A nanobody against a Saccharibacteria UPF0102 protein

The target was the UPF0102 protein KC992_03225 from a Candidatus Saccharibacteria bacterium, or possibly one domain of it.

Target sequence: MSTTSAGREAESTVTRFLESNGHRIEAQNWRTRWCEIDIVSIKHKCVYFTEVKYRSSSDWGSGLEYITPNKLKQMKFAAEFWLAEHNWKGEAVLLGAEVDGDGVIALVEI

Starting nanobody, 113 residues: DVQLVESGGGLVQPGGSLRLSCAASESTGPIRKVAWYRQGPGEQRELVAVILLSGSSRYADSVKGRFTISRDNAKNMVYLLMSNLRPEDTAVYYCNRYENGPWGQGTQVTVSS

Structure prediction before any mutation:
Amino acid sequence: MSTTSAGREAESTVTRFLESNGHRIEAQNWRTRWCEIDIVSIKHKCVYFTEVKYRSSSDWGSGLEYITPNKLKQMKFAAEFWLAEHNWKGEAVLLGAEVDGDGVIALVEI
Amino acid sequence: DVQLVESGGGLVQPGGSLRLSCAASESTGPIRKVAWYRQGPGEQRELVAVILLSGSSRYADSVKGRFTISRDNAKNMVYLLMSNLRPEDTAVYYCNRYENGPWGQGTQVTVSS
């Protein structure tokens, strides 16, 4: 999803939005053999795992509707993997970010 | 950093089963992530399976359906149940907390008729 020009721009838009809101970006496109995370960021003592979706102007529904039960399971596995790999002791939050050509449309805790 | 110790390897005929064990010699709590790796003769070490504290797990395609990783948090143990073993499963098996962490001596599994 992040391999197209629009996808790369969407992720960059979200990282800038997160930074302007006090997050430090820890990783973009974090990958392991079994999982991946679009954006990992930290604000205070909480780590945020963000899935980014670019919404074309022709879409009328929320892009966050694409977070199916299976996608949520994938996100939870990846988050737990990251937490264990980094021995993270603080809070952790999953985020969904929806972006269009004008910027971040929504950033929602999942 | 906790050292993990592998055990349970042996010699078995094709189609047989073995259960490997992975134990921590010191710990105040369950290990949050454990992965099994293996290294066959003349081969690179490869990932076999991983299990997280929640019990969530993943498997390499070459072993999916034949191997089962599990854990007993009360005993601080992680297991790899290997079923329907094949000669190509012959390897030294290792468990590790981190992909780049210290490696134990491993436990030898030999599948031979």

The site lay on a helical stretch of the target bearing Lys76, Phe77, Glu80, Phe81, Ala84 and Glu85, flanked by loops carrying Arg33, Trp34, Asn87 and Trp88. Numbering runs sequentially along each chain, without an antibody scheme, and every swap was in the nanobody. All structures and outcomes were computed, not measured, with each change judged by how a model scored the predicted interface.

The first variant changed lysine 33 to isoleucine in CDR1 and serine 56 to methionine in CDR2. The lysine had rested on the target's Phe81, Ala84 and Glu85, forming a salt bridge with the last, while the serine touched its Phe77. Predicted affinity was higher, and this became the baseline. Ile33 gave up the bridge but kept Phe81 and Ala84, Met56 reached across Lys76, Phe77 and Glu80, and the nanobody's Tyr98 now met Phe81. Added nonpolar contact probably outweighed the lost charge pair, though neither swap was tested alone.

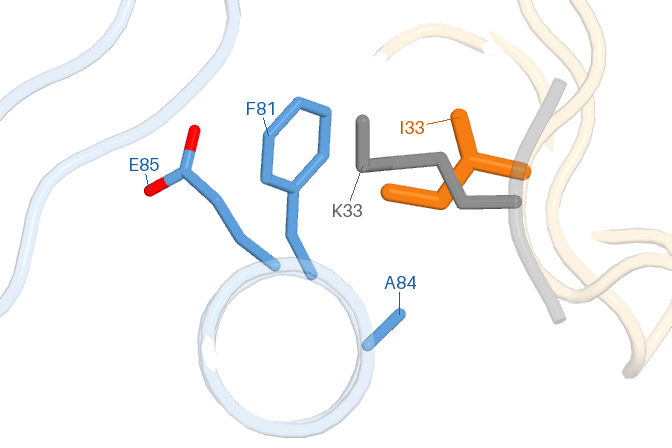
Lysine 33 to isoleucine near Phe81, Ala84 and Glu85, with the old side chain gray, the new one orange and target residues blue. Dashes in these pictures mark polar contacts in a single prediction; a bond that most other predictions lack is treated as absent in the text.

Next came isoleucine 33 to tyrosine, serine 54 to lysine and methionine 56 to isoleucine. Besides the two newly installed residues, this replaced a serine hydrogen bonded to the target's Glu80 through both side chain and backbone. The variant ranked far lower, and the model could not place it reliably. Lysine might seem a natural partner for glutamate, but it may be unable to reproduce serine's short-range bond.

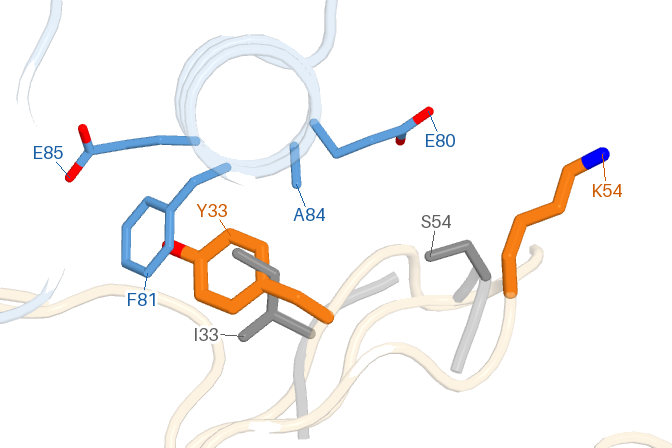
Isoleucine 33 to tyrosine and serine 54 to lysine, with the target's Glu80, Phe81, Ala84 and Glu85.

Leucine 52 to valine was paired with serine 54 to aspartate. The leucine had lain against the target's Phe77, Glu80 and Phe81, beside the serine's bonds to Glu80. The pair was predicted to weaken binding and gave no dependable pose. Valine has less reach, and aspartate would put a negative charge beside Glu80, so either could have been responsible.

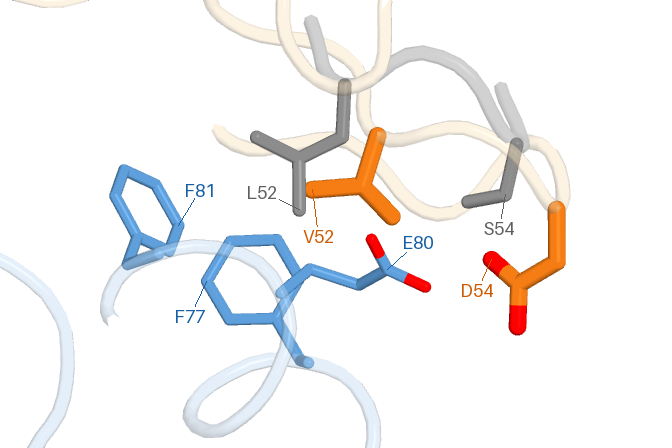
Leucine 52 to valine and serine 54 to aspartate, with the target's Phe77, Glu80 and Phe81.

Another variant combined arginine 32 to serine, serine 54 to arginine and serine 57 to tyrosine. Arg32 had contacted the target's Ala84 and bonded to the backbone of Trp88, Ser54 held Glu80, and Ser57 only grazed Phe77. It was far inferior by the score. Its placement was uncertain, but giving up hydrogen bonds at separate parts of the site was a plausible cost.

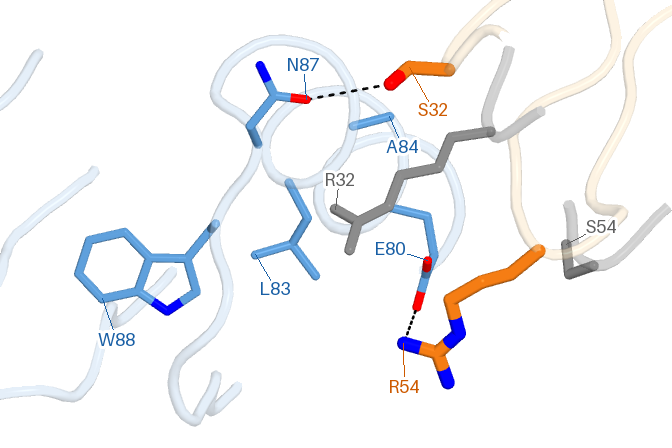
Arginine 32 to serine and serine 54 to arginine, with target residues including Glu80, Ala84 and Trp88.

Leucine 53 to glycine came with methionine 56 to isoleucine. Leu53 had bonded to the target's Glu80 through its backbone, and Met56 spanned Lys76, Phe77 and Glu80. Predicted affinity fell sharply, and no trustworthy pose emerged. Glycine keeps the backbone but may loosen the loop, while branched isoleucine lacks methionine's length.

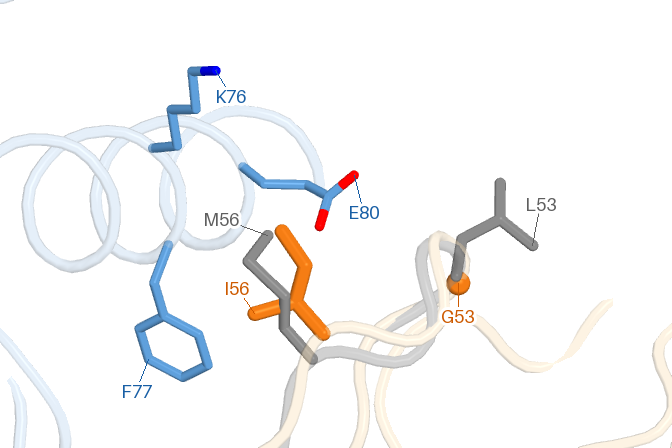
Methionine 56 to isoleucine and leucine 53 to glycine, with the target's Lys76, Phe77 and Glu80.

The same positions changed again, as leucine 53 to asparagine and methionine 56 to valine, together with arginine 58 to alanine. Arg58 had lain against the target's Trp34 and Phe77. This ranked far below the baseline, with the binding geometry unresolved. Shortening both 56 and 58 would be expected to uncover much of Phe77.

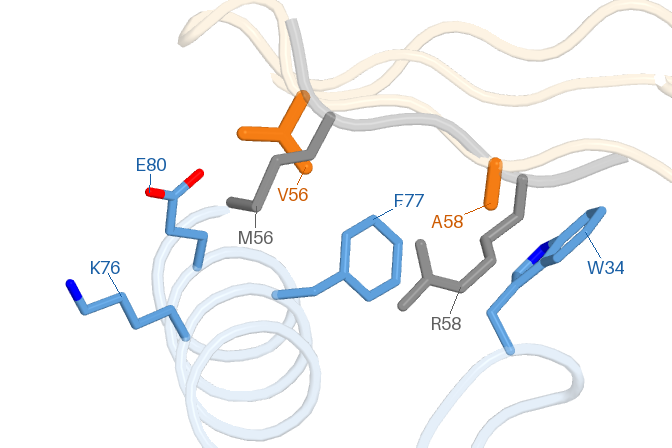
Methionine 56 to valine and arginine 58 to alanine, with the target's Trp34, Lys76, Phe77 and Glu80.

Proline 30 to isoleucine was then tried with isoleucine 33 to tyrosine and methionine 56 to serine. The proline had no persistent target contact, whereas Ile33 sat on Phe81 and Ala84 and Met56 lay along the helix. Binding was predicted to weaken greatly, and the model settled on no clear arrangement. Tyrosine may have crowded position 33, but the shorter residue at 56 or a reshaped CDR1 could equally have mattered.

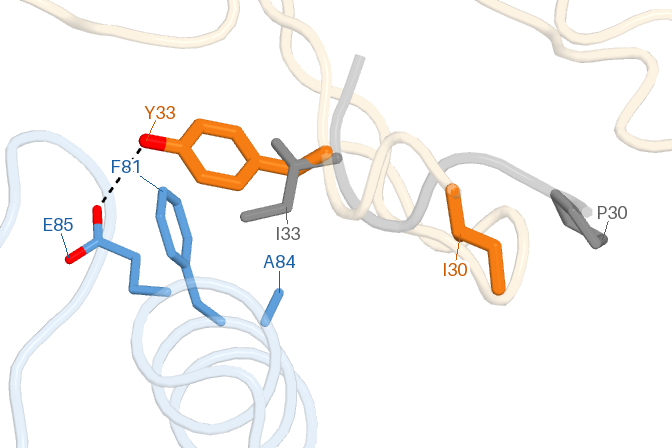
Isoleucine 33 to tyrosine and proline 30 to isoleucine, with the target's Phe81, Ala84 and Glu85.

Valine 50 to leucine and serine 57 to alanine followed, both in CDR2. The valine had touched the target's Trp34, and the serine brushed Phe77. The variant ranked higher and became the baseline. Leu50 kept Trp34 and extended to Phe77 and Phe81, while Ala57 remained marginal. The longer aliphatic chain probably filled space among the aromatic rings, though a contribution from alanine could not be excluded.

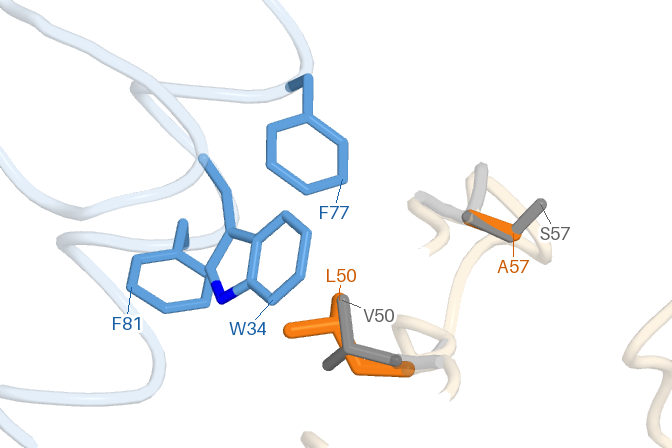
Valine 50 to leucine and serine 57 to alanine, with the target's Trp34, Phe77 and Phe81.

Isoleucine 33 to lysine and methionine 56 to serine restored the original residues at positions facing the target's Phe81 and Ala84 and its Lys76, Phe77 and Glu80. Predicted affinity was much lower, without a reliable pose. The earlier pair of swaps therefore still seemed to matter with Leu50 present.

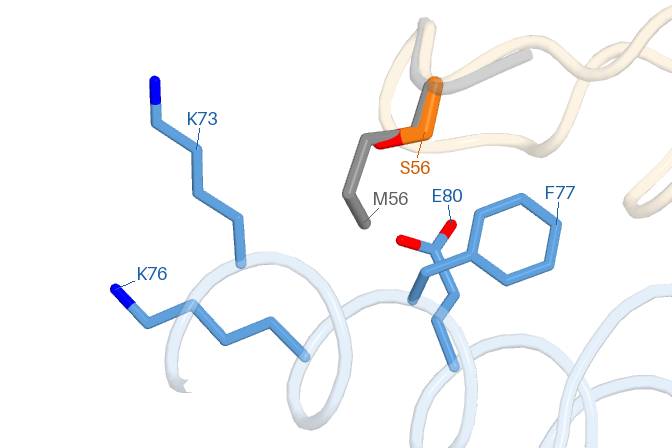
Methionine 56 to serine near the target's Lys76, Phe77 and Glu80, with the variant laid onto the earlier design's pose.

Arginine 32 to tryptophan was combined with tyrosine 98 to phenylalanine in CDR3. The arginine had engaged the target's Ala84 and Trp88 backbone, and the tyrosine leaned on Phe81. The result was markedly inferior by the score and could not be docked with confidence. Tryptophan's bulk or the missing tyrosine hydroxyl may have been the cause, but the contacts did not distinguish them.

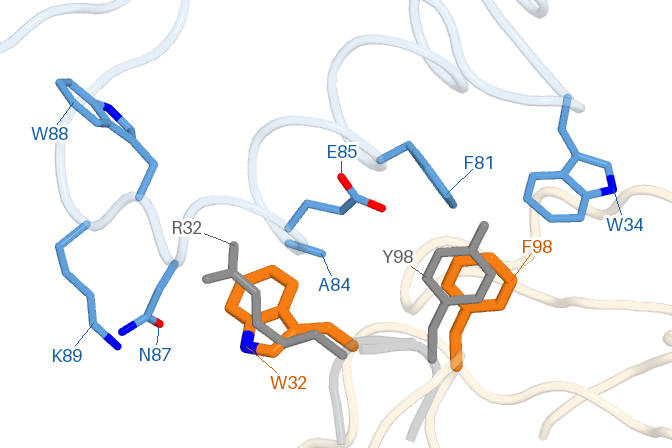
Tyrosine 98 to phenylalanine and arginine 32 to tryptophan, with target residues including Trp34, Phe81, Ala84 and Trp88.

The next variant carried arginine 58 to lysine, tyrosine 59 to phenylalanine and tyrosine 98 to threonine. These residues had respectively covered the target's Trp34 and Phe77, skimmed Trp34, and contacted Phe81. It ranked lower. Lys58 and Phe59 preserved their predecessors' contacts, but Thr98 made no lasting one, suggesting that the lost ring against Phe81 was part of the cost.

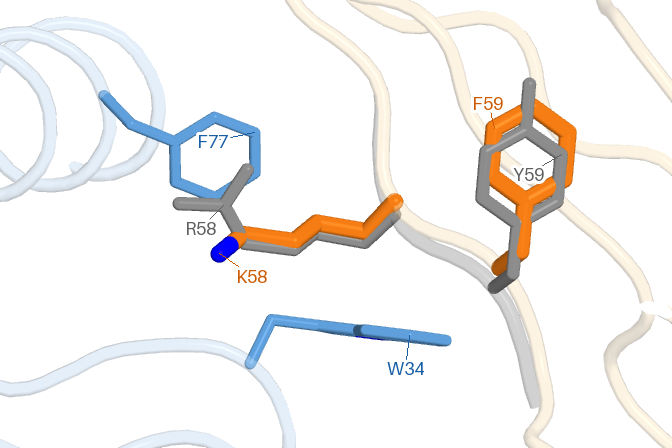
Arginine 58 to lysine and tyrosine 59 to phenylalanine, with the target's Trp34 and Phe77.

Leucine 50 to methionine, leucine 52 to alanine and serine 54 to threonine came together. The leucines had shared the target's Phe77 and Phe81, and the serine bonded to Glu80. Predicted affinity dropped steeply, leaving no credible pose. Alanine could have opened a cavity over the phenylalanines, and threonine's extra methyl may have disturbed the bonding to Glu80.

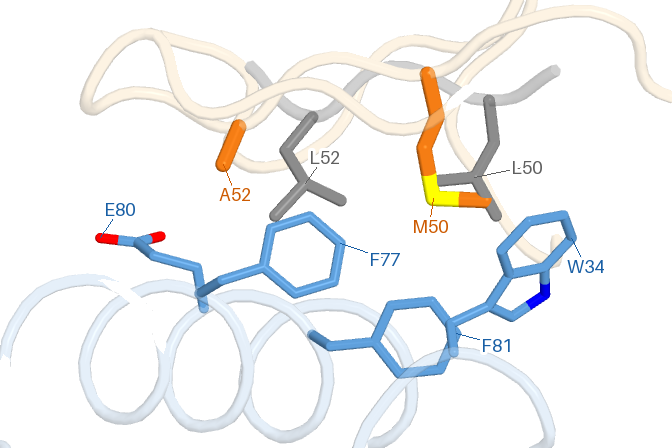
Leucine 50 to methionine and leucine 52 to alanine, with the target's Trp34, Phe77, Glu80 and Phe81.

Arginine 58 to isoleucine and tyrosine 98 to arginine replaced residues lying on the target's Trp34 and Phe77 and on its Phe81, respectively. The variant ranked far lower. Ile58 retained both aromatic partners, but Arg98 found no stable contact and the nanobody's Arg32 lost its bond to Trp88. A new salt bridge from the nanobody's Glu99 to the target's Arg33 apparently did not compensate.

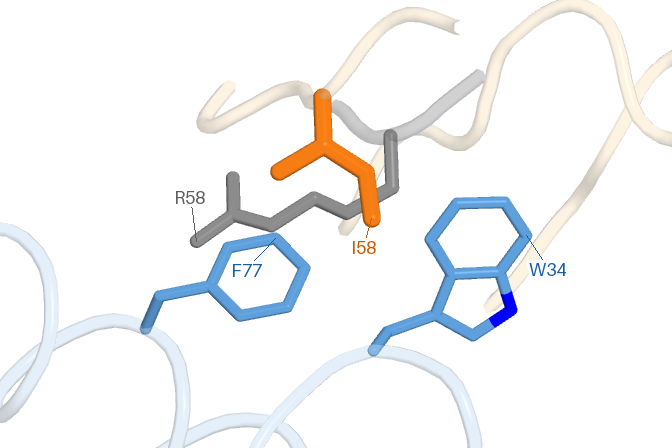
Arginine 58 to isoleucine, with the target's Trp34 and Phe77.

Leucine 53 to asparagine returned, now with methionine 56 to alanine. Leu53 had supplied a backbone bond to the target's Glu80, and Met56 covered Lys76, Phe77 and Glu80. The swaps were predicted to weaken binding. Asn53 kept the backbone bond, whereas Ala56 reached only Phe77, making lost coverage of the helix the likelier explanation.

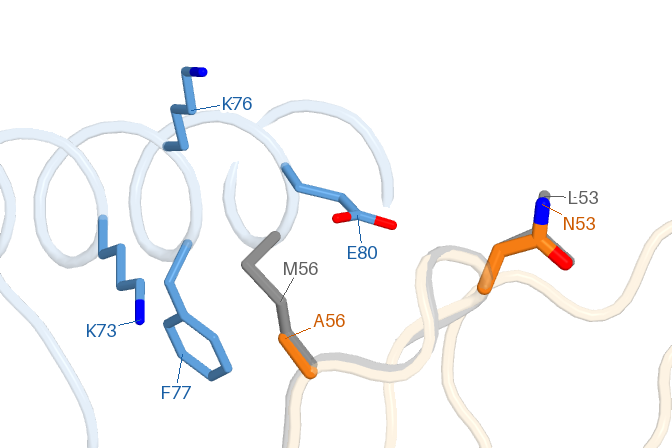
Methionine 56 to alanine and leucine 53 to asparagine, with the target's Lys73, Lys76, Phe77 and Glu80.

Leucine 50 to valine and methionine 56 to serine reverted residues that together touched the target's Trp34, Lys76, Phe77, Glu80 and Phe81. This was far inferior by the score. Val50 retreated to Trp34 and Ser56 to Phe77, and the nanobody's Arg32 let go of Trp88. Ile33 was still present, so it seemed insufficient without the longer CDR2 side chains.

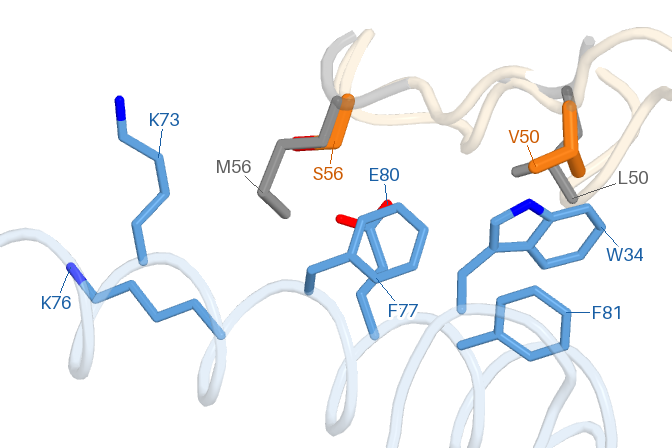
Leucine 50 to valine and methionine 56 to serine, with target residues including Trp34, Lys76, Phe77 and Phe81.

Isoleucine 33 to leucine, serine 54 to aspartate and tyrosine 59 to arginine altered contacts with the target's Phe81 and Ala84, the bonds to Glu80, and a glancing touch on Trp34. Predicted affinity was far lower, and the pose was indeterminate. Repulsion between Asp54 and Glu80 was again a reasonable suspect, though unproven.

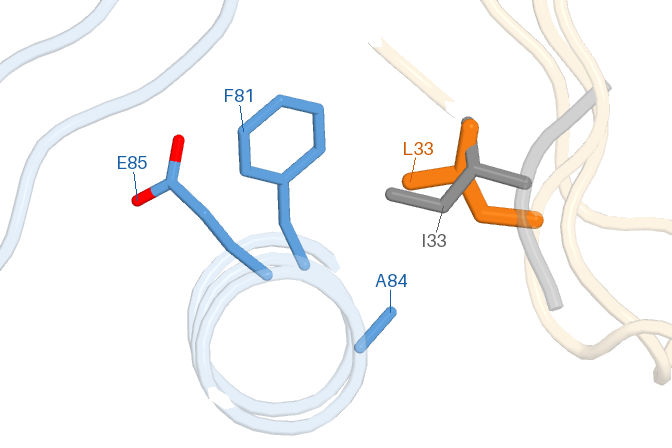
Isoleucine 33 to leucine, with the target's Phe81, Ala84 and Glu85.

Isoleucine 33 to leucine was also tried with leucine 52 to aspartate and tyrosine 98 to histidine. All the old residues had touched the target's Phe81, with Leu52 also on Phe77 and Glu80. The variant ranked much lower. The interface shifted: Leu33 spread to Phe77 and Glu80, His98 moved to Ala84, and Met56 gained Lys73 and Gln74. Asp52 sat close to the like-charged Glu80, Ser54 lost its bonds to that glutamate, and Arg32 left Ala84. Charge repulsion may have displaced the loop, and the new contacts did not make up for it.

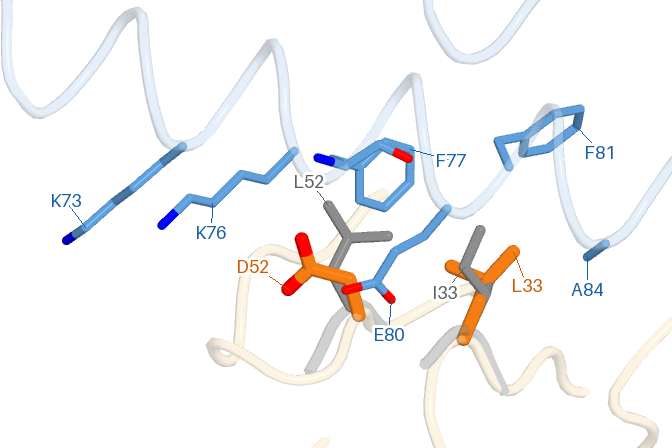
Isoleucine 33 to leucine and leucine 52 to aspartate near the target's Phe77, Glu80 and Phe81, with the old binder laid onto the new pose.

Valine 34 to alanine in CDR1 was combined with glutamate 99 to asparagine and asparagine 100 to glycine in CDR3. The valine and asparagine had no regular target contact, and the glutamate lay near the target's Glu85. Predicted affinity was higher, and the swaps were kept. None of the new residues touched the target consistently. Removing a like charge may have helped, as may a change in loop shape, but direct contacts did not explain the gain.

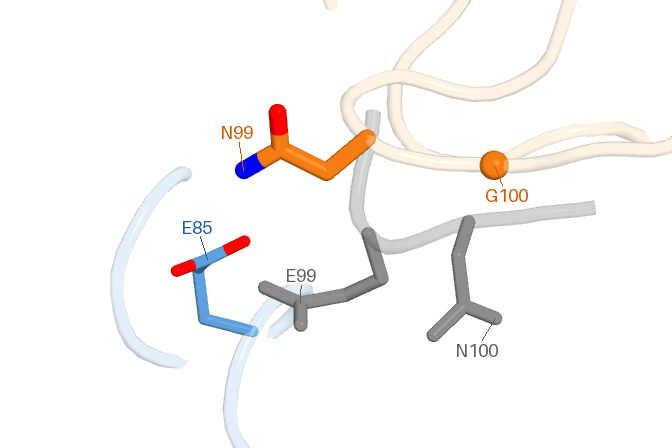
Glutamate 99 to asparagine and asparagine 100 to glycine, with the target's Glu85.

That variant was the best overall, ranking far above the start with a confidently predicted interface. It carried Ile33, Ala34, Leu50, Met56, Ala57, Asn99 and Gly100.

Final sequence: DVQLVESGGGLVQPGGSLRLSCAASESTGPIRIAAWYRQGPGEQRELVALILLSGMARYADSVKGRFTISRDNAKNMVYLLMSNLRPEDTAVYYCNRYNGGPWGQGTQVTVSS

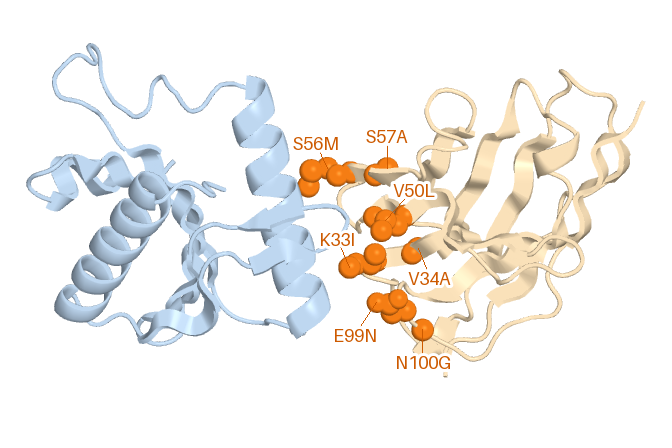
The final complex, with the target pale blue, the nanobody pale orange and side chains that differ from the start as orange spheres.

The predictions favored a binder that covered the target's Trp34, Phe77 and Phe81 with well-fitted, largely nonpolar side chains. In the final model, Leu50 and Arg58 lay on Trp34 and Phe77, framework Leu47 on Trp34, Leu52 on Phe77 and Glu80, and Tyr98 on Trp34 and Phe81. Compact, hydrophobic Ile33 covered Phe81 and Ala84, Arg32 also met Ala84, and long, flexible Met56 stretched over Lys76, Phe77 and Glu80. The polar anchor was the target's Glu80, held by the backbone at 53 and 54 and by the small hydroxyl side chain of Ser54.

The predictions disfavored shortening 50, 52 or 56, replacing Ser54 or Tyr98, and placing acidic residues near the target's Glu80 or, more tentatively, Glu85. Because every variant changed several residues, these preferences rest on combinations and remain untested by experiment.